# Fitting a minibinder to a charged site on mannitol-1-phosphate/altronate dehydrogenase

The site on this *Paraburkholderia* mannitol-1-phosphate/altronate dehydrogenase posed a problem of mixed chemistry. Its helices presented lysines and arginines, which are costly to remove from water without a compensating partner, while a neighboring loop offered hydrophobic side chains, histidines and exposed backbone. An 87-residue minibinder had to accommodate both surfaces at once.

Target sequence, possibly one domain of the enzyme: MLTDDLKHVEQLKLFLLNLGHTFLAERWLLDARPQDETVYHAMQDPALRNELEAVWMDEVIPVFEAQGKREDALAYLDEVRDRFMNPFLHHRIADIAQNHGQKKQRRIVPLLELATSLAAGRGTWIPQARLRLATKTGSAQG

Starting binder: GEAERRELLRELAEAFRRLMGDEDEEIDDEDVSAVRFSLRFLLSGGSGGEDDRPMTEEEFRARINFLASALARFPEFRELIRRLLRA

Every structure and change in binding described here was predicted, and none was measured. All mutations were in the binder, and each mutant was built from the running best and compared with it.

## The acidic cluster and helix 2

The first mutant had serine in place of Asp28, threonine in place of Gly48 and aspartate in place of Glu59. Asp28, in the loop before helix 2, had formed a salt bridge with target Lys13 and a hydrogen bond to target Asn18. Glu59, in helix 3, had rested against target Phe88, while loop residue Gly48 had no regular partner.

The mutant's predicted affinity sank below that of the starting design, and no reliable bound arrangement emerged. Loss of the salt bridge was a plausible cause, although the mutations could not be separated.

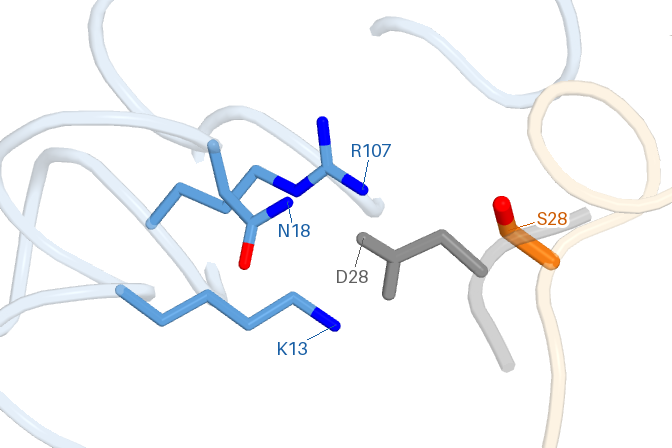
Serine (orange) in place of Asp28 (gray), overlaid on the earlier pose, with target Lys13, Asn18 and Arg107 (blue). The close-ups each come from a single predicted structure, whose polar contacts are dashed; the text follows the consensus of the predictions, so the two can differ.

The next mutant combined valine in place of Glu30 with isoleucine in place of both Ala34 and Glu59. From helix 2, Glu30 had paired with the target's Lys103 and Arg107, touched its Ile96 and hydrogen-bonded to its His21 and, through backbone, His91. Ala34 had lain against target His91, and Glu59 against target Phe88.

Given these mutations, modelled binding dropped, and the binder's placement became uncertain. Valine could not have maintained the salt bridges, though either isoleucine may also have contributed.

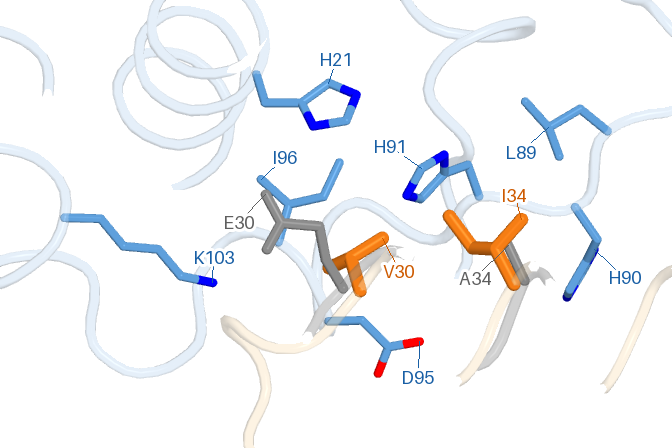
Valine in place of Glu30 and isoleucine in place of Ala34, overlaid on the earlier pose near target His21, His91 and Lys103.

Glutamate in place of Asp28 came with methionine in place of Phe37 and phenylalanine in place of Ala70. On the target, Asp28 had engaged Lys13 and Asn18, Phe37 of helix 2 had met His90, and Ala70 of helix 3 had grazed Arg83.

The computed association seemed to deteriorate, leaving no dependable model of the contacts. Since charge was conserved, altered reach or packing was the likelier explanation.

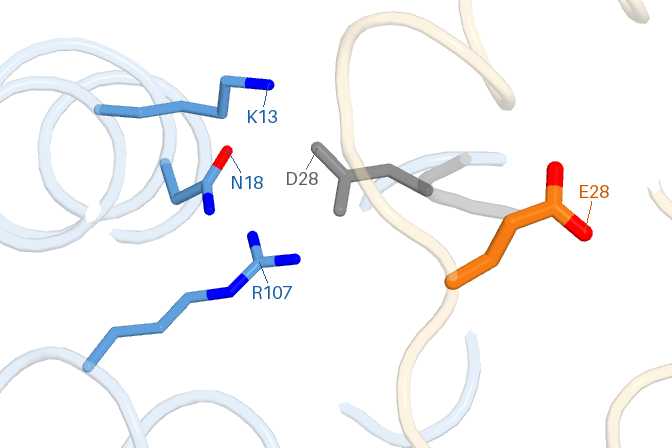
Glutamate in place of Asp28, with target Lys13, Asn18 and Arg107.

Another mutant carried aspartate in place of Glu30, tryptophan in place of Phe37 and lysine in place of Phe41, all in helix 2. Glu30 had bridged target Lys103 and Arg107, Phe37 had touched target His90, and Phe41 had made no lasting contact.

Predicted binding came out stronger, and this mutant became the running best. Asp30 kept the salt bridges and the hydrogen bond to target His21, and lay against both that ring and target Ile96. Trp37 still met target His90, while Lys41 found no partner. A shorter acid and a broader aromatic ring may each have fitted more closely, but no mutation could be credited alone.

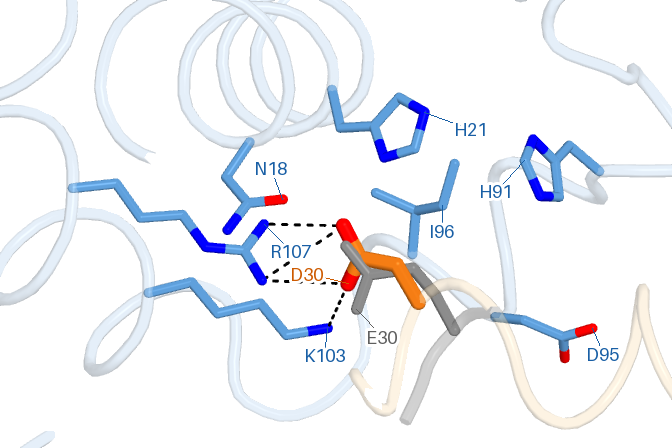
Aspartate in place of Glu30, with target His21, Ile96, Lys103 and Arg107.

## Where helices 2 and 3 meet the target loop

Leucine in place of Ser38 changed a helix 2 residue that had only brushed target Leu89. The mutant's expected affinity fell far below the running best, and the complex could not be modelled with confidence. Although leucine suits a hydrophobic neighbor, there was probably too little room for it here.

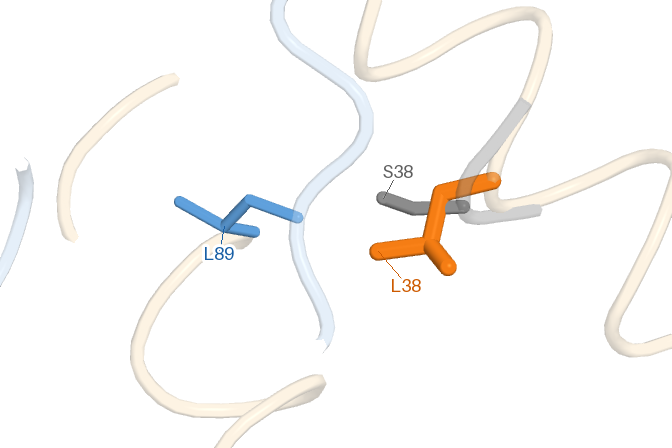
Leucine in place of Ser38, overlaid on the earlier pose beside target Leu89.

Methionine in place of Ser33 was combined with threonine in place of Ala62 and tyrosine in place of Phe66. Ser33, in helix 2, had hydrogen-bonded to target Asp95. In helix 3, Ala62 had touched target Phe88, and Phe66 had nestled against target Arg83, Leu89 and His91.

Predicted binding dropped sharply, with no well-defined pose. The lost serine hydroxyl or crowding by the branched threonine could have been responsible.

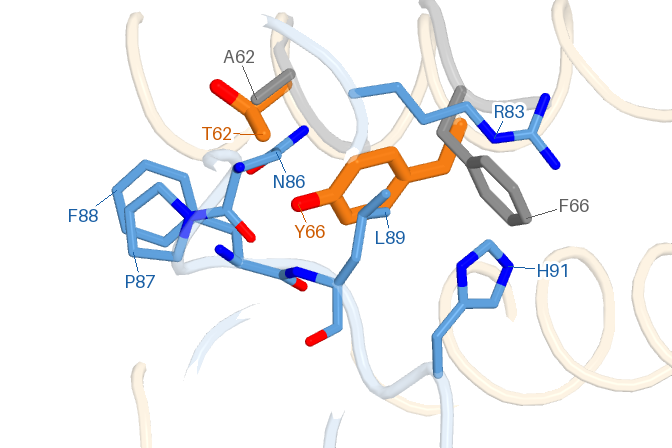
Tyrosine in place of Phe66 and threonine in place of Ala62, overlaid on the earlier pose near target Arg83, Phe88 and Leu89.

Tyrosine in place of Phe66 appeared again, now with arginine in place of Glu23 and glutamine in place of Ala34. Phe66 had contacted target Arg83, Leu89 and His91, and Ala34 only that histidine. Glu23, in helix 1, had no steady partner.

The modelled association seemed to improve, and all three mutations were carried forward. Gln34 lay along target Leu89, His90 and His91 and hydrogen-bonded to the backbone of the histidines. Tyr66 preserved the phenylalanine's contacts, and Arg23 stayed unengaged. An amide is well suited to pairing with exposed backbone, so Gln34 offered a plausible explanation, though this mutant did not isolate it.

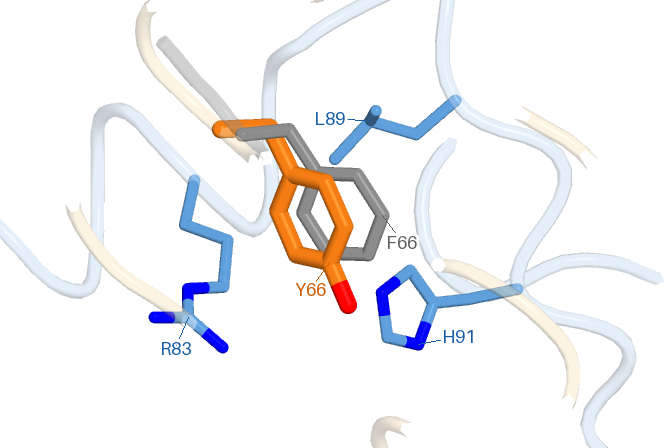
Tyrosine in place of Phe66, with target Arg83, Leu89 and His91.

## The carboxylates facing the target helices

The next mutant had glutamate in place of Asp30, arginine in place of Trp37 and aspartate in place of Glu59. On the target, Asp30 had engaged His21, Ile96, Lys103 and Arg107, Trp37 had covered Leu89 and His90, and Glu59 had touched Phe88.

Computed binding came out much weaker than for the running best, and no trustworthy pose was found. Glutamate at position 30 had been accommodated in the starting design, which cast some suspicion on the lost aromatic ring or the shortened residue 59.

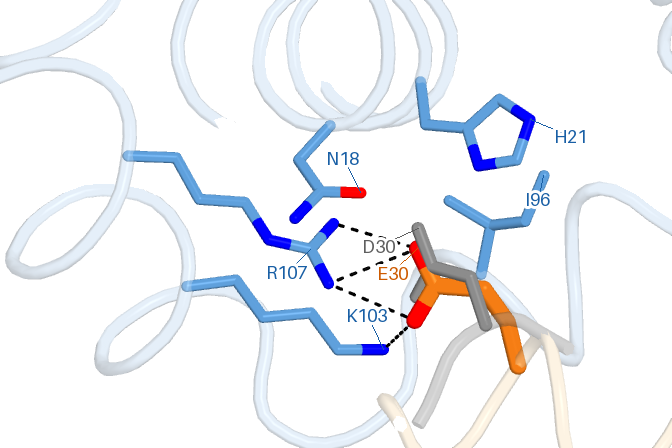
Glutamate in place of Asp30, with target His21, Lys103 and Arg107.

Isoleucine in place of Asp28, leucine in place of Asp30 and methionine in place of Glu58 exchanged acids for hydrophobic residues. Between them, the aspartates had paired with target Lys13, Lys103 and Arg107, while Glu58 of helix 3 had leaned on target Phe88.

This mutant's predicted affinity sank far below the running best, and its position was unresolved. Nonpolar side chains presumably left the target's basic patch poorly compensated.

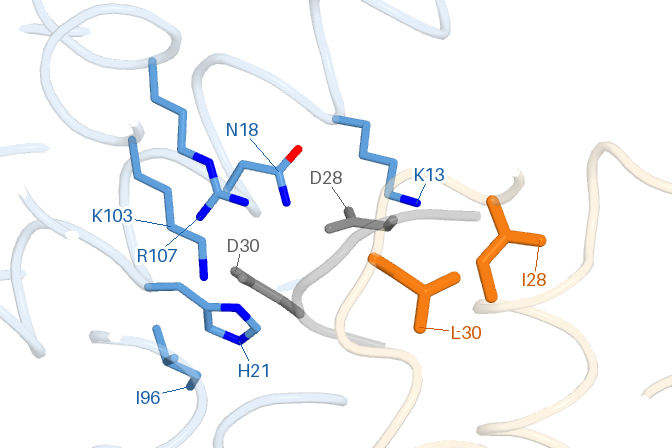
Leucine in place of Asp30 and isoleucine in place of Asp28, overlaid on the earlier pose near target Lys13, Lys103 and Arg107.

Serine in place of Asp30 came with glutamate in place of Asp31 and aspartate in place of Ser69. Asp30 had bridged target Lys103 and Arg107, and its neighbor Asp31 target Lys13 and Arg83. Ser69, in helix 3, had hydrogen-bonded to that same Arg83.

Modelled binding dropped steeply, without a credible bound structure. The net charge was unchanged, suggesting that the placement of the acids mattered, perhaps especially around target Arg83.

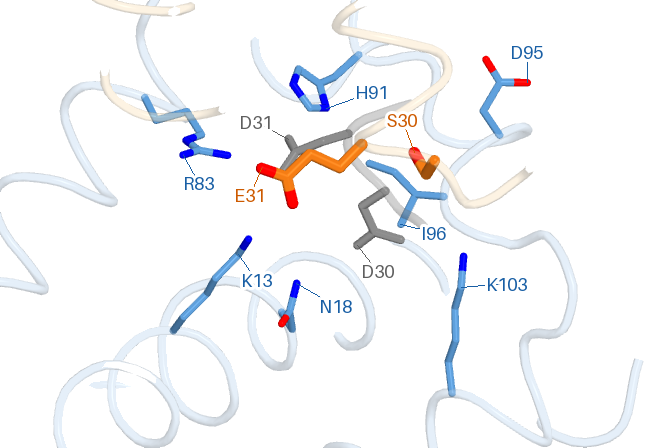
Serine in place of Asp30 and glutamate in place of Asp31, overlaid on the earlier pose near target Lys13, Arg83 and Lys103.

## The contact faces of helices 3 and 2

Glycine in place of Ala62 removed a methyl group that had touched target Phe88. The predicted association seemed to improve, and the mutant became the running best. Gly62 made a backbone hydrogen bond to target Asn86. Elsewhere, Asp30 gained a backbone hydrogen bond to target His91, while Tyr66 lost contact with that histidine. Glycine usually destabilizes a helix, but here it may have allowed a closer approach to the target loop.

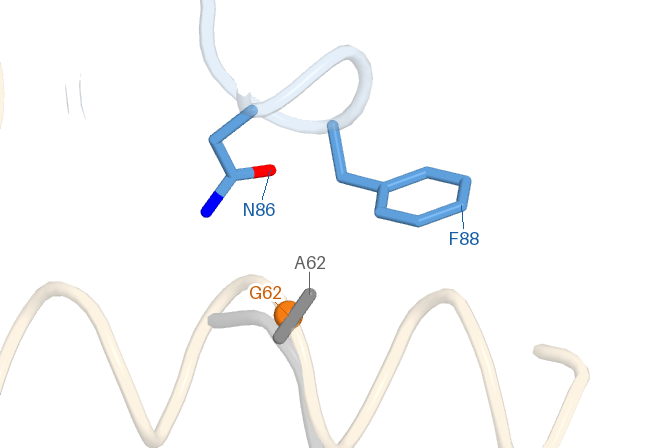
Glycine in place of Ala62, with target Asn86 and Phe88.

Serine in place of Asp30 was then tried alone, removing the acid that had engaged target His21, His91, Lys103 and Arg107. Computed binding came out about equal to the running best, which was retained. The binder adopted a different pose, however, with Ser30 hydrogen-bonded to target Arg83. The aspartate thus appeared to support one particular arrangement without being essential to predicted binding.

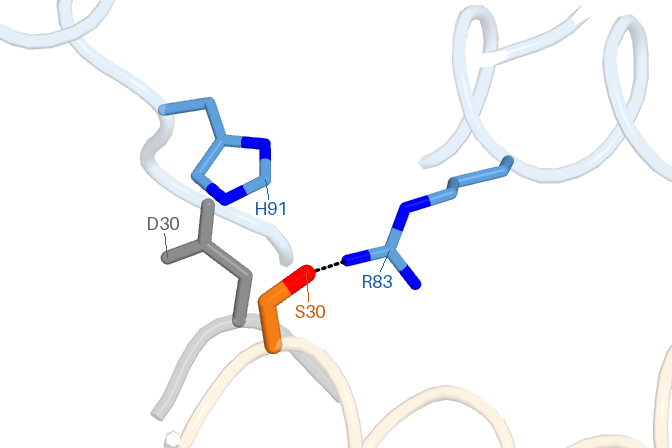
Serine in place of Asp30, with the earlier binder overlaid on the new pose near target Arg83 and His91.

Glutamate in place of Tyr66 replaced a ring that had rested on target Arg83 and Leu89. The mutant's expected affinity fell far below the running best, and no convincing pose remained. A possible charge pair with the arginine apparently could not substitute for aromatic packing.

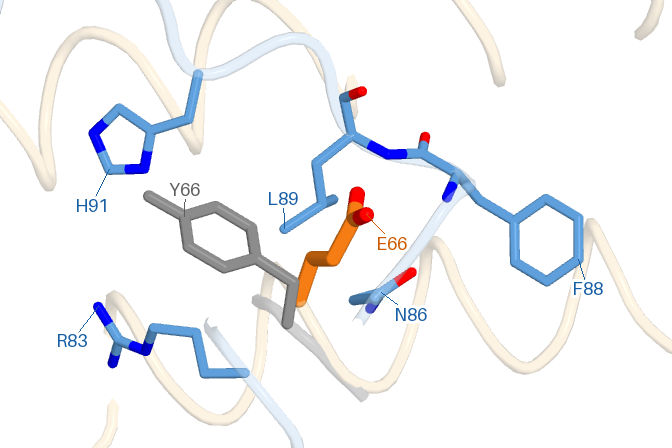
Glutamate in place of Tyr66, overlaid on the earlier pose near target Arg83 and Leu89.

Asparagine in place of Arg63 shortened a helix 3 residue that had lain against target Phe88 and hydrogen-bonded to its backbone. Predicted binding rose, and the mutation was kept.

Asn63 preserved the hydrogen bond but gave up the packing. Ser33 gained contact with target Asp95, while target Lys13 lost its packing against Asp28 and its salt bridge with Asp31. These contacts did not readily explain the gain, although a shorter side chain may have been less costly to immobilize.

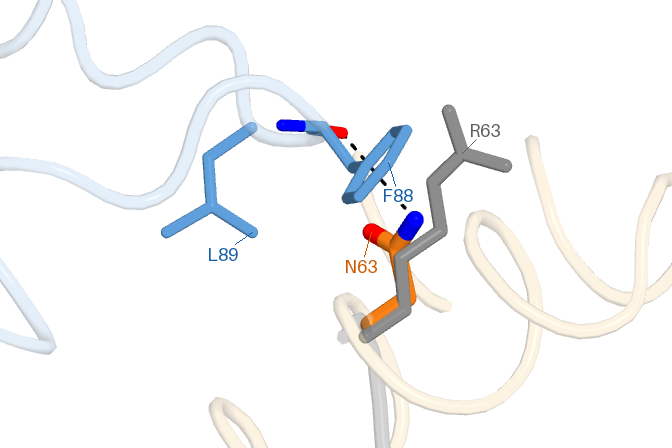
Asparagine in place of Arg63, with target Phe88 and Leu89.

Glutamate in place of Gln34 altered the residue that had lain along target Leu89, His90 and His91 and bonded to the histidines' backbone. The modelled association seemed to deteriorate greatly, and the binder could not be placed reliably. Glutamate has nearly the shape of glutamine, but its carboxylate cannot donate hydrogen bonds, so a lost donor and a partly buried charge were likely causes.

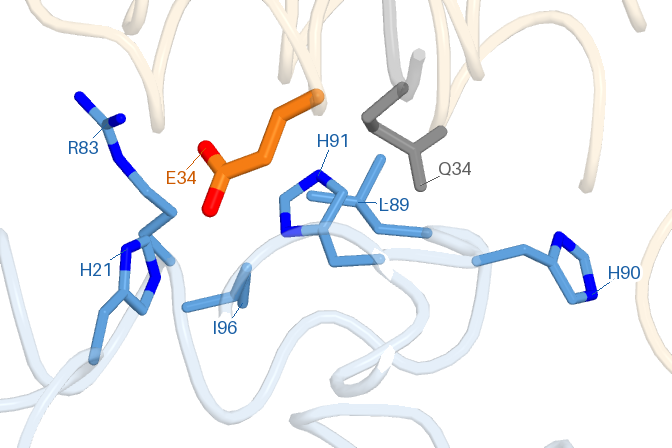
Glutamate in place of Gln34, with target Leu89, His90 and His91.

## The scaffold and the surface opposite target Phe88

Alanine in place of Leu9 trimmed a helix 1 residue with no persistent target contact. Predicted binding came out about equal to the running best, which stayed unchanged. Ala9 was likewise out of contact, which probably explained the tolerance.

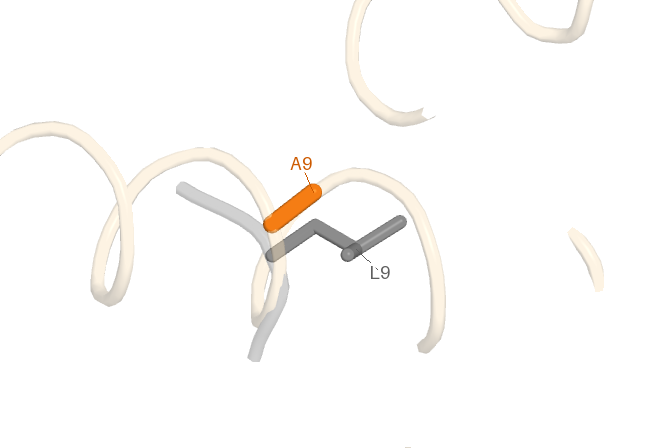
Alanine in place of Leu9, with no target residue near enough to draw.

Tyrosine in place of Phe60 added a hydroxyl to a helix 3 residue that had not engaged the target. The mutant's computed affinity stayed roughly level with the running best, and the mutation was not kept. Tyr60 found no target partner either, and Asp30 lost its packing against target His21, apparently at little cost.

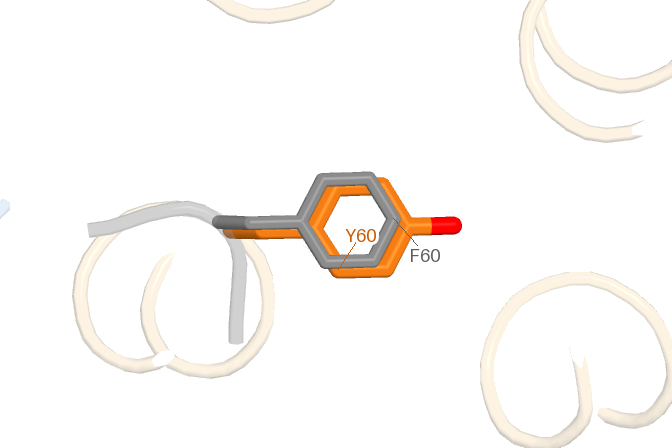
Tyrosine in place of Phe60, with no target residue near enough to draw.

Glutamine in place of Gly62 put a side chain on the residue whose backbone had bonded to target Asn86. Given this mutation, predicted binding dropped. Gln62 kept that bond and touched target Phe88, but binder Asp29 lost its packing against target Lys103. As with alanine, bulk here may have kept the binder from seating fully, despite adding a local contact.

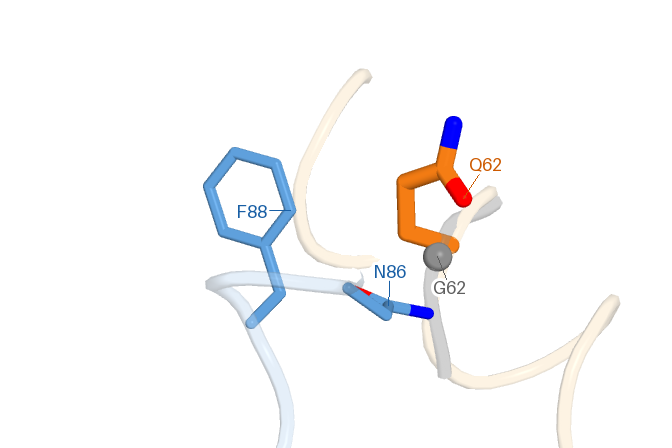
Glutamine in place of Gly62, with target Asn86 and Phe88.

## The whole interface

The best design overall was the mutant that introduced Asn63, which also carried Arg23, Asp30, Gln34, Trp37, Lys41, Gly62 and Tyr66. It was predicted to bind far better than the starting design, and its interface was modelled with confidence.

Final binder: GEAERRELLRELAEAFRRLMGDRDEEIDDDDVSQVRWSLRKLLSGGSGGEDDRPMTEEEFRGNINYLASALARFPEFRELIRRLLRA

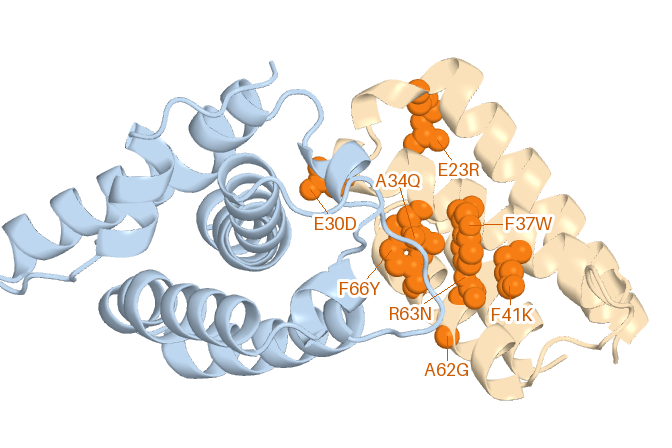
The final complex, with the target pale blue, the binder pale orange and side chains that differ from the start as orange spheres.

Opposite the target's basic residues, the predictions favored a run of aspartates at binder positions 28 to 31, pairing with target Lys13, Arg83, Lys103 and Arg107. Binder Ser33 and Ser69 added hydrogen bonds to target Asp95 and Arg83, although neither serine was tested alone.

Along the target loop, they favored glutamine at binder position 34 and asparagine at 63 as neutral partners for backbone, aromatic rings at 37 and 66 against target Leu89, and glycine at 62 beside target Asn86. Binder Glu58 and Glu59 remained against target Phe88.

Single mutations argued against bulk at binder positions 38 and 62 and against negative charge at 34 and 66. Combined mutations argued, less specifically, against making the acidic cluster hydrophobic or lengthening its side chains.